Client: The target is a PAAR domain-containing protein from Pseudomonas.

Target sequence: MLPLVRVGDSMSPFGGEVLEGHYEAFGQPVACVGDQARCELHGLTHIAEGTSVAIMDGKLVALHGHECDCGCTLVSSLAASFMVVAP

Starting antibody Fv, with heavy (HC) and light (LC) chains each numbered sequentially: VH: QVQLVQSGAEVKKPGASVKVSCKGSGYTFTKNPIHWVRQAPGQRLEWIGEIVPRYLSTYYNQKFKGRVTLTVDISASTAYMELSSLRSEDTAVYYCARGGPRLGEPSYFDVWGQGTLVTVSS VL: DVVMTQSPLSLPVTPGEPASISCRSSQSLTSRVGANFVNWYLQKPGQSPQLLIYGGSNRFSGVPDRFSGSGSGTDFTLKISRVEAEDVGVYYCMQNWDETPTFGQGTKVEIK

The predicted pose of the binder on its target:
Amino acid sequence: MLPLVRVGDSMSPFGGEVLEGHYEAFGQPVACVGDQARCELHGLTHIAEGTSVAIMDGKLVALHGHECDCGCTLVSSLAASFMVVAP
Amino acid sequence: QVQLVQSGAEVKKPGASVKVSCKGSGYTFTKNPIHWVRQAPGQRLEWIGEIVPRYLSTYYNQKFKGRVTLTVDISASTAYMELSSLRSEDTAVYYCARGGPRLGEPSYFDVWGQGTLVTVSS
Amino acid sequence: DVVMTQSPLSLPVTPGEPASISCRSSQSLTSRVGANFVNWYLQKPGQSPQLLIYGGSNRFSGVPDRFSGSGSGTDFTLKISRVEAEDVGVYYCMQNWDETPTFGQGTKVEIK
């Protein structure tokens, strides 16, 4: 079970920040494939992975551990109990 | 030895299209993005766009959006840049360049192709 | 787009003397944790560009230690401690902070 990622959430392993999102969940826009992020090492990048079971504005919703184009992964600020998407 | 080898020079008329190839060797082609950069005679370098072969993601300089298309053939380790509706201002040397690998290193252009001169003349 | 402004645009240098090239950006290129999103390239006559410095101050593999980069925020500098004949060419700074990377005008370094 993996929580969704939102604007302001961080990246691993070098740090970073999600910059774009759609709609809101718990007060922040939800990140999707194609949305911008900024990696502290690689600079501006985009979310490259998402789940096919959750779609917003025609884009796959990104979850904790999904990759950006730079290869770094997203880190959700939500507790694991707030979002459940199983492959 | 990492190399990017580009297709040869082209002469085109205004309104035509050009497709430049960039073949990578000496590394795993999907580990790195490919960028395209041009340089008109006596001018600064200008970024055109980026393609990420792992995800087939493309990102374009807004100046060229609608006229440029970036593609890859992963099995051939080759990237392509197609520029349409050519004008005399598009006369330039077009470079492909390898971006840094995923996870491993900062984003920079570490290997460049030799360049492809595209001349647009009436 | 972020505008990158280099100075000087032409830099004649006596061999063995230092050289310094300035690059100023229209907005800060420094992240919240102090990472700098500036790269420096050298384009020798008739050649493709080659990477010298990344992240504002990190020397790329194989680049001689006479090259150094510094700066933060909107002001970045490339220094050559002692210019050699092989250092002739056009130097470009580049930002990769925003969506569209942009280059400076170039600084032509030549032996006088």

Consultant: All structures and binding outcomes discussed here are computed predictions, not measurements.

Client: The first trial makes HC Y55→F, L103→I and S107→F. What happens?

Consultant: HC Y55 hydrogen-bonds to target E67, HC L103 pairs backbones with target C70, and HC S107 grazes target L41 and H42. Predicted affinity decreases. No reliable pose emerges, so the loss of the tyrosine hydroxyl is only one possible cause.

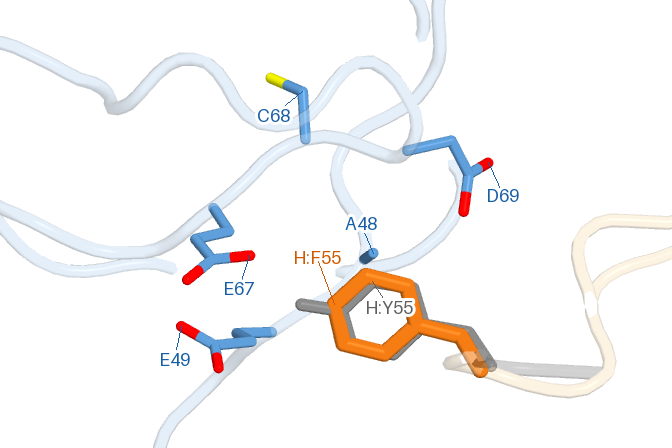
HC Y55→F near target A48, E49 and E67, with the old side chain gray, the new one orange and target residues blue. Only one of the repeated predictions is pictured each time, with dashes for its possible hydrogen bonds; the discussion ignores those that don't recur across predictions.

Client: What about HC L103→P with LC G56→A?

Consultant: Besides its backbone bond, HC L103 in CDR-H3 rests against target G71 and C72; LC G56 has no stable contact. The modelled interface improves greatly, making this the running best. Proline only brushes target D69, but the pose shifts: HC V52 meets target H46, HC Y55 reaches target V33, and the HC R54 salt bridge moves from target E67 to D69. Proline may favor this arrangement by restricting the loop, though neither substitution is tested alone.

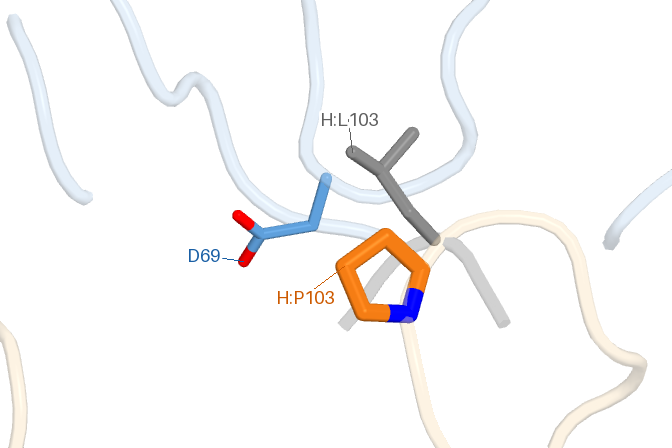
HC L103→P near target D69, with the old binder laid onto the new pose.

Client: And HC S107→Y with LC W97→H?

Consultant: HC S107 skims target H42, while LC W97 lies against target R38 and bonds to it through the backbone. Computed binding goes down. Histidine keeps both interactions, tyrosine scarcely reaches target L44 and H46, and LC V33 loses target F14. The smaller histidine may cover the arginine less well, or tyrosine may crowd its surroundings.

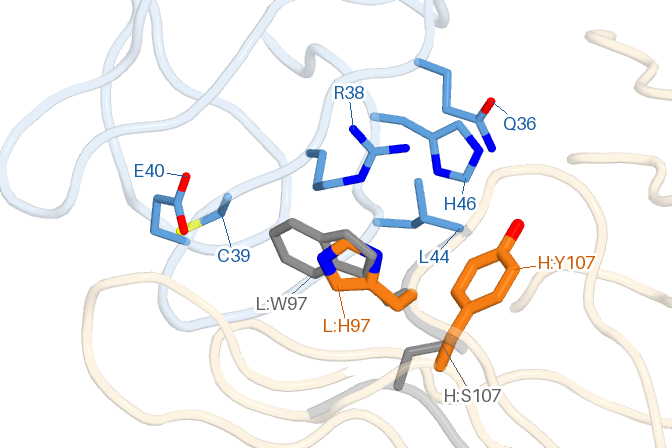
LC W97→H and HC S107→Y with target R38, L44 and H46.

Client: How do HC Y55→I and S107→P fare?

Consultant: HC Y55 in CDR-H2 spans target V33, G34 and H46 and hydrogen-bonds to target D69; HC S107 grazes target H42. This variant is expected to be a weaker binder. Proline settles against target H42, but isoleucine retains only target V33, and neighboring bonds to target G34 and E20 disappear. The patch probably needs tyrosine's broad ring and hydroxyl.

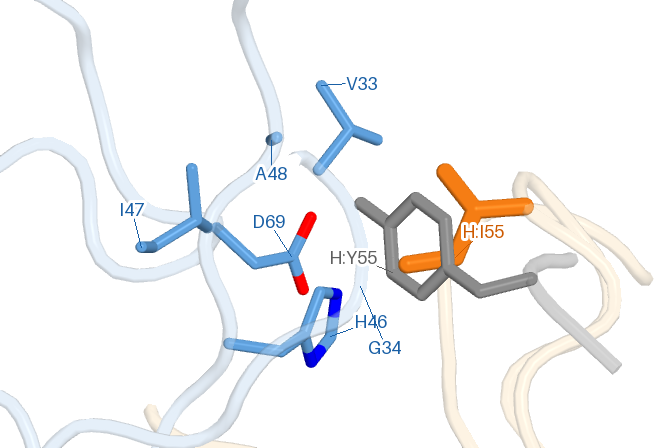
HC Y55→I with target V33, G34, H46 and D69.

Client: What follows from HC G104→L and LC N96→S?

Consultant: HC G104 shares a backbone hydrogen bond with target C70, and LC N96 lightly touches target L44. The modelled interface deteriorates sharply. That bond goes, both new residues make only glancing contacts, and the pose shifts, restoring some starting contacts. Glycine may permit a loop shape that leucine cannot adopt.

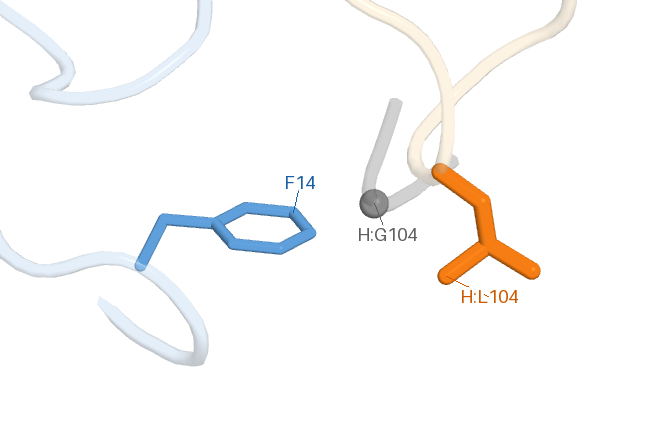
HC G104→L near target F14, with the old binder laid onto the new pose.

Client: Next come HC V52→L, HC R54→K and LC S31→M.

Consultant: HC V52 sits against target H46, HC R54 forms a salt bridge with target D69, and LC S31 bonds to the backbone of target E40. Predicted affinity decreases steeply. There is no dependable pose to interpret, although methionine cannot replace serine's hydroxyl.

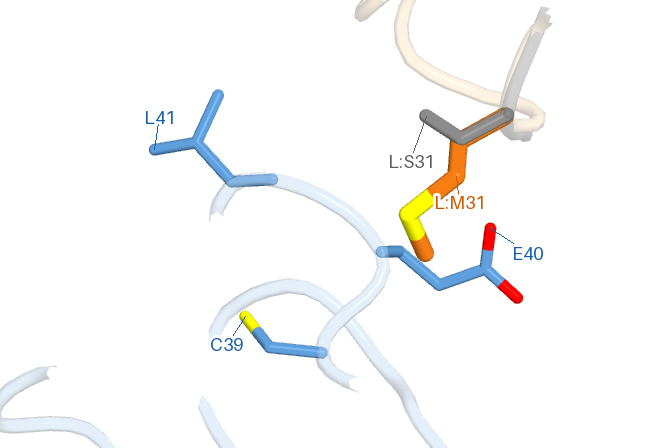
LC S31→M near target C39, E40 and L41, with the variant laid onto the earlier pose.

Client: What do HC G99→R and LC N96→I do?

Consultant: HC G99 makes no lasting contact, and LC N96 just reaches target L44. Computed binding goes up, and both substitutions join the running best. Arginine lies along target L44 and hydrogen-bonds to its backbone, while isoleucine stays peripheral. Arginine's reach is the likelier explanation, but its effect is not isolated.

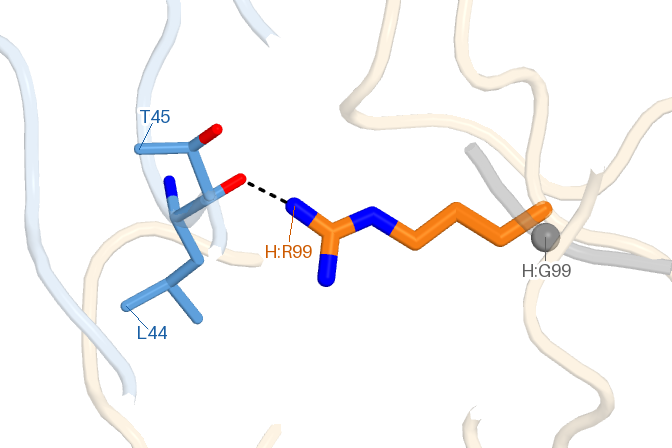
HC G99→R with target L44 and T45.

Client: How about LC S31→H and W97→D?

Consultant: LC S31 holds the backbone of target E40, and LC W97 covers target R38. A much weaker binder is expected. Histidine still bonds to target E40, but aspartate hardly touches target R38, and LC R32 loses its packing against target E40. A broad ring seems to suit the target arginine better than a short acid, despite the opposite charges.

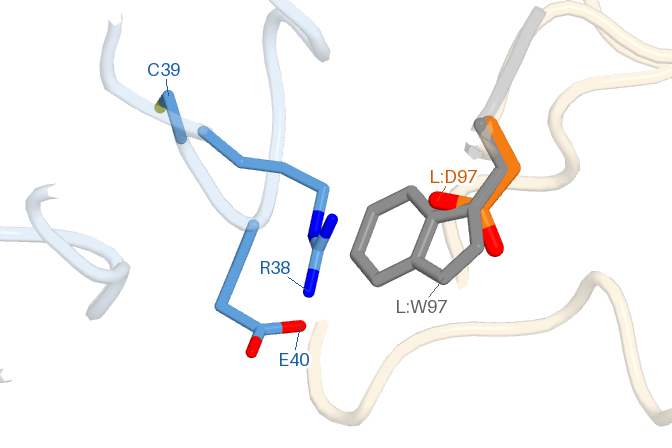
LC W97→D with target R38, C39 and E40.

Client: And HC R54→N with LC R32→N?

Consultant: HC R54 now only skims target D69; LC R32 rests on target E40 and bonds to it through the backbone. Predicted affinity is essentially unchanged, so the running best stays. HC N54 loses contact, while LC N32 keeps both interactions and adds a hydrogen bond to target E40. Neither charge appears essential, though opposing effects could cancel.

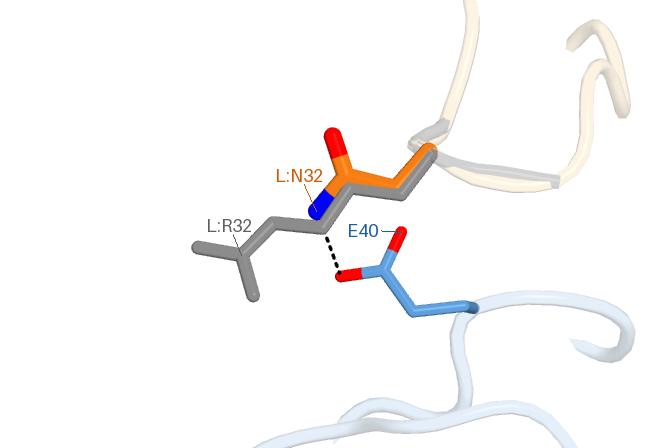
LC R32→N beside target E40.

Client: What happens with HC P103→E and LC V33→Y?

Consultant: HC P103 now leans on target C70, and LC V33 nestles among target F14, E40 and L41. The modelled interface deteriorates. Tyrosine keeps the same partners, while glutamate merely brushes target D69. Lost loop rigidity, repulsion between acids or tyrosine's bulk could be responsible.

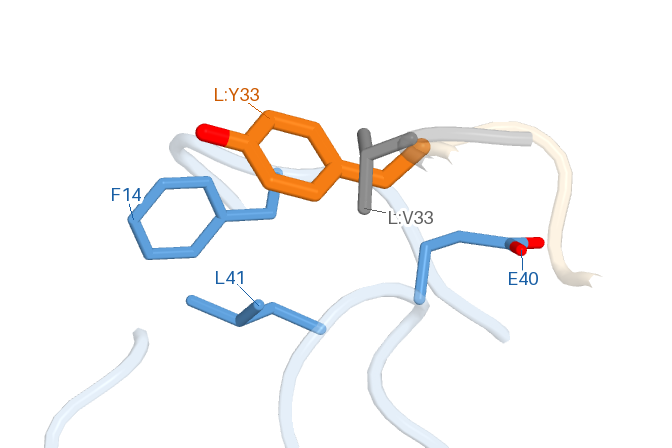
LC V33→Y with target F14, E40 and L41.

Client: Suppose LC V33→Y comes with HC S57→Y instead?

Consultant: LC V33 has those same neighbors, and HC S57 bonds to the backbone of target G34. Computed binding goes down. HC Y57 trades that bond for one to target E20, HC Y59 loses its bonds to both residues, and LC E99 comes near the like-charged target E20. Bulk at HC 57 may disrupt this network, but LC Y33, with unchanged partners, is common to both setbacks and remains suspect.

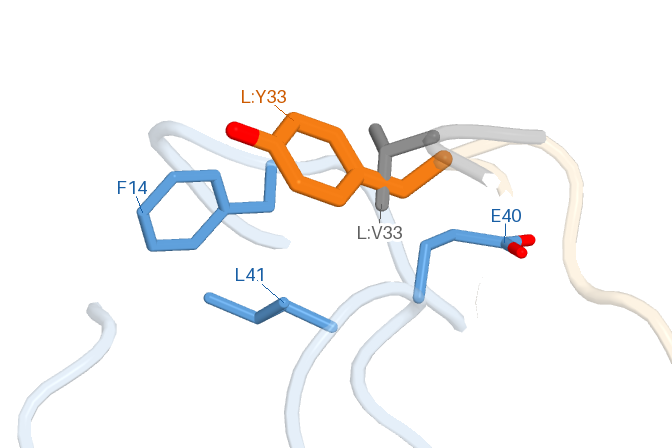
LC V33→Y amid target F14, E40 and L41.

Client: What about HC Y59→R, G100→L and P101→M?

Consultant: HC Y59 hydrogen-bonds to target E20 and the G34 backbone; the other two have no steady contact. Predicted affinity increases, and all three enter the running best. Arginine forms a salt bridge with target E20, keeps the backbone bond and, along with HC E50, bonds to target H46. Methionine fits against target H42, T45 and C70, while leucine makes no stable contact. Charge pairing and added packing may both contribute.

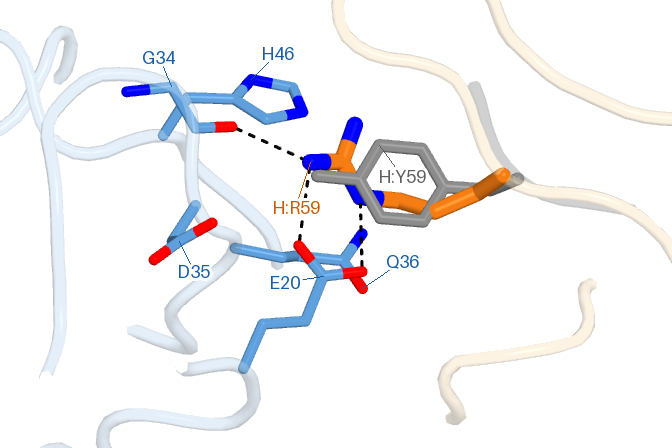
HC Y59→R with target E20, G34, Q36 and H46.

Client: How does a trial of HC V52→S and G104→T turn out?

Consultant: HC V52 contacts target H46, and the HC G104 backbone bonds to target H42. The result is expected to be a weaker binder. Both replacements make only faint contact. Other CDR-H3 backbone groups pick up target H42, but HC R59 exchanges its salt bridge and hydrogen bonds for a bond to target Q36. The original residues may help keep that arginine aligned.

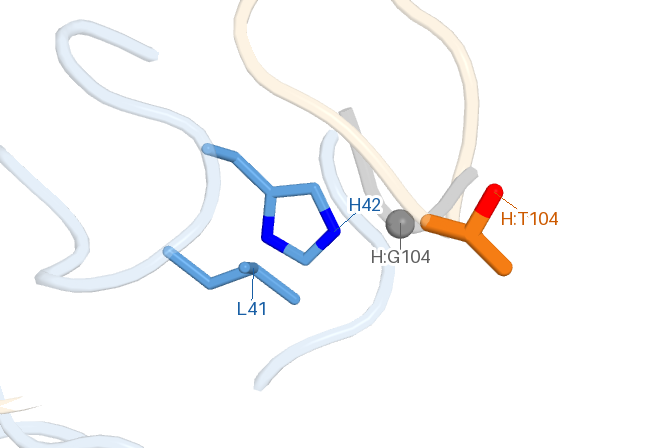
HC G104→T near target L41 and H42.

Client: And HC R99→S, HC E105→P and LC I96→Y?

Consultant: HC R99 bonds to the backbone of target L44, which LC I96 grazes; HC E105 skims target L41 and H42. The modelled interface deteriorates. Proline gains packing on target H42 and tyrosine stays marginal, but serine loses contact, probably because it is too short. HC M101 also loses target C70, and HC G104 its bond to target H42.

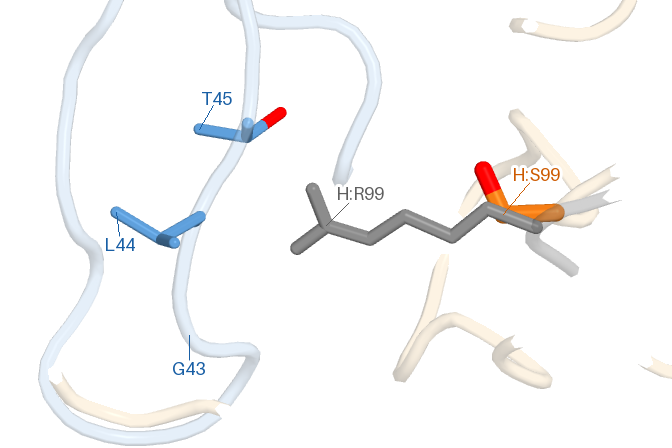
HC R99→S with target G43, L44 and T45.

Client: What comes of HC R102→T with LC F37→R?

Consultant: HC R102 lightly touches target H42, whereas LC F37 lies across target L41, H42 and G43. Computed binding goes down sharply, and no trustworthy pose remains. Replacing a well-packed ring with a charge is a plausible cause, though unconfirmed.

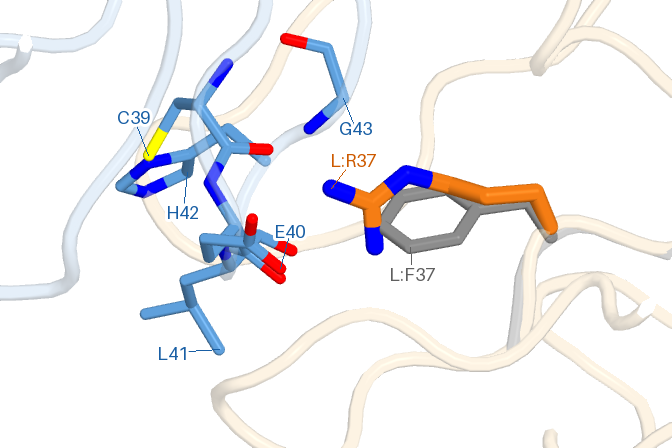
LC F37→R near target L41, H42 and G43, with the variant laid onto the earlier pose.

Client: Which design is best overall?

Consultant: It carries HC Y59→R, G99→R, G100→L, P101→M and L103→P, plus LC G56→A and N96→I. Its interface is confidently modelled, and it is expected to be a far stronger binder than the start.

Final sequence: VH: QVQLVQSGAEVKKPGASVKVSCKGSGYTFTKNPIHWVRQAPGQRLEWIGEIVPRYLSTRYNQKFKGRVTLTVDISASTAYMELSSLRSEDTAVYYCARRLMRPGEPSYFDVWGQGTLVTVSS VL: DVVMTQSPLSLPVTPGEPASISCRSSQSLTSRVGANFVNWYLQKPGQSPQLLIYGASNRFSGVPDRFSGSGSGTDFTLKISRVEAEDVGVYYCMQIWDETPTFGQGTKVEIK

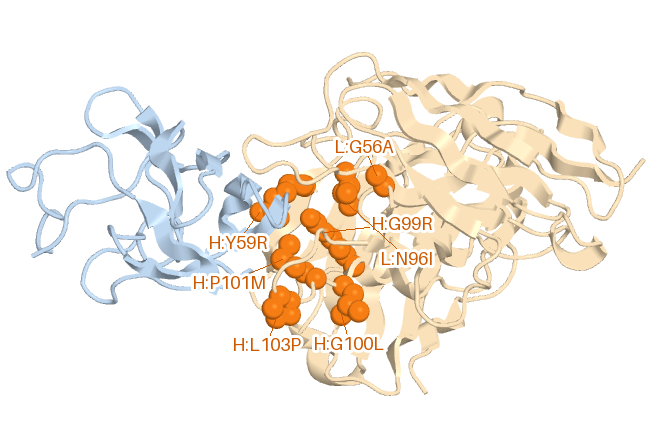
The final complex, with the target pale blue, the binder pale orange and side chains that differ from the start as orange spheres.

Client: So what does this target want from a binder?

Consultant: Around target E20, G34, H46 and D69, the predictions favor tyrosine at HC 55, a small hydrogen-bonding residue at HC 57, arginine at HC 59 and a compact hydrophobe at HC 52. In CDR-H3, they favor a long donor at HC 99 for the target L44 backbone, flexible nonpolar packing at HC 101, and proline and glycine at HC 103 and 104. Along target R38 to G43, they favor serine at LC 31, valine at LC 33 and large aromatics at LC 37 and 97. HC 54 and LC 32 appear more tolerant.

They disfavor bulk at HC 57, HC 104, LC 31 and LC 33, and charges in place of those light-chain aromatics. Because every trial combines substitutions, each preference remains an inference.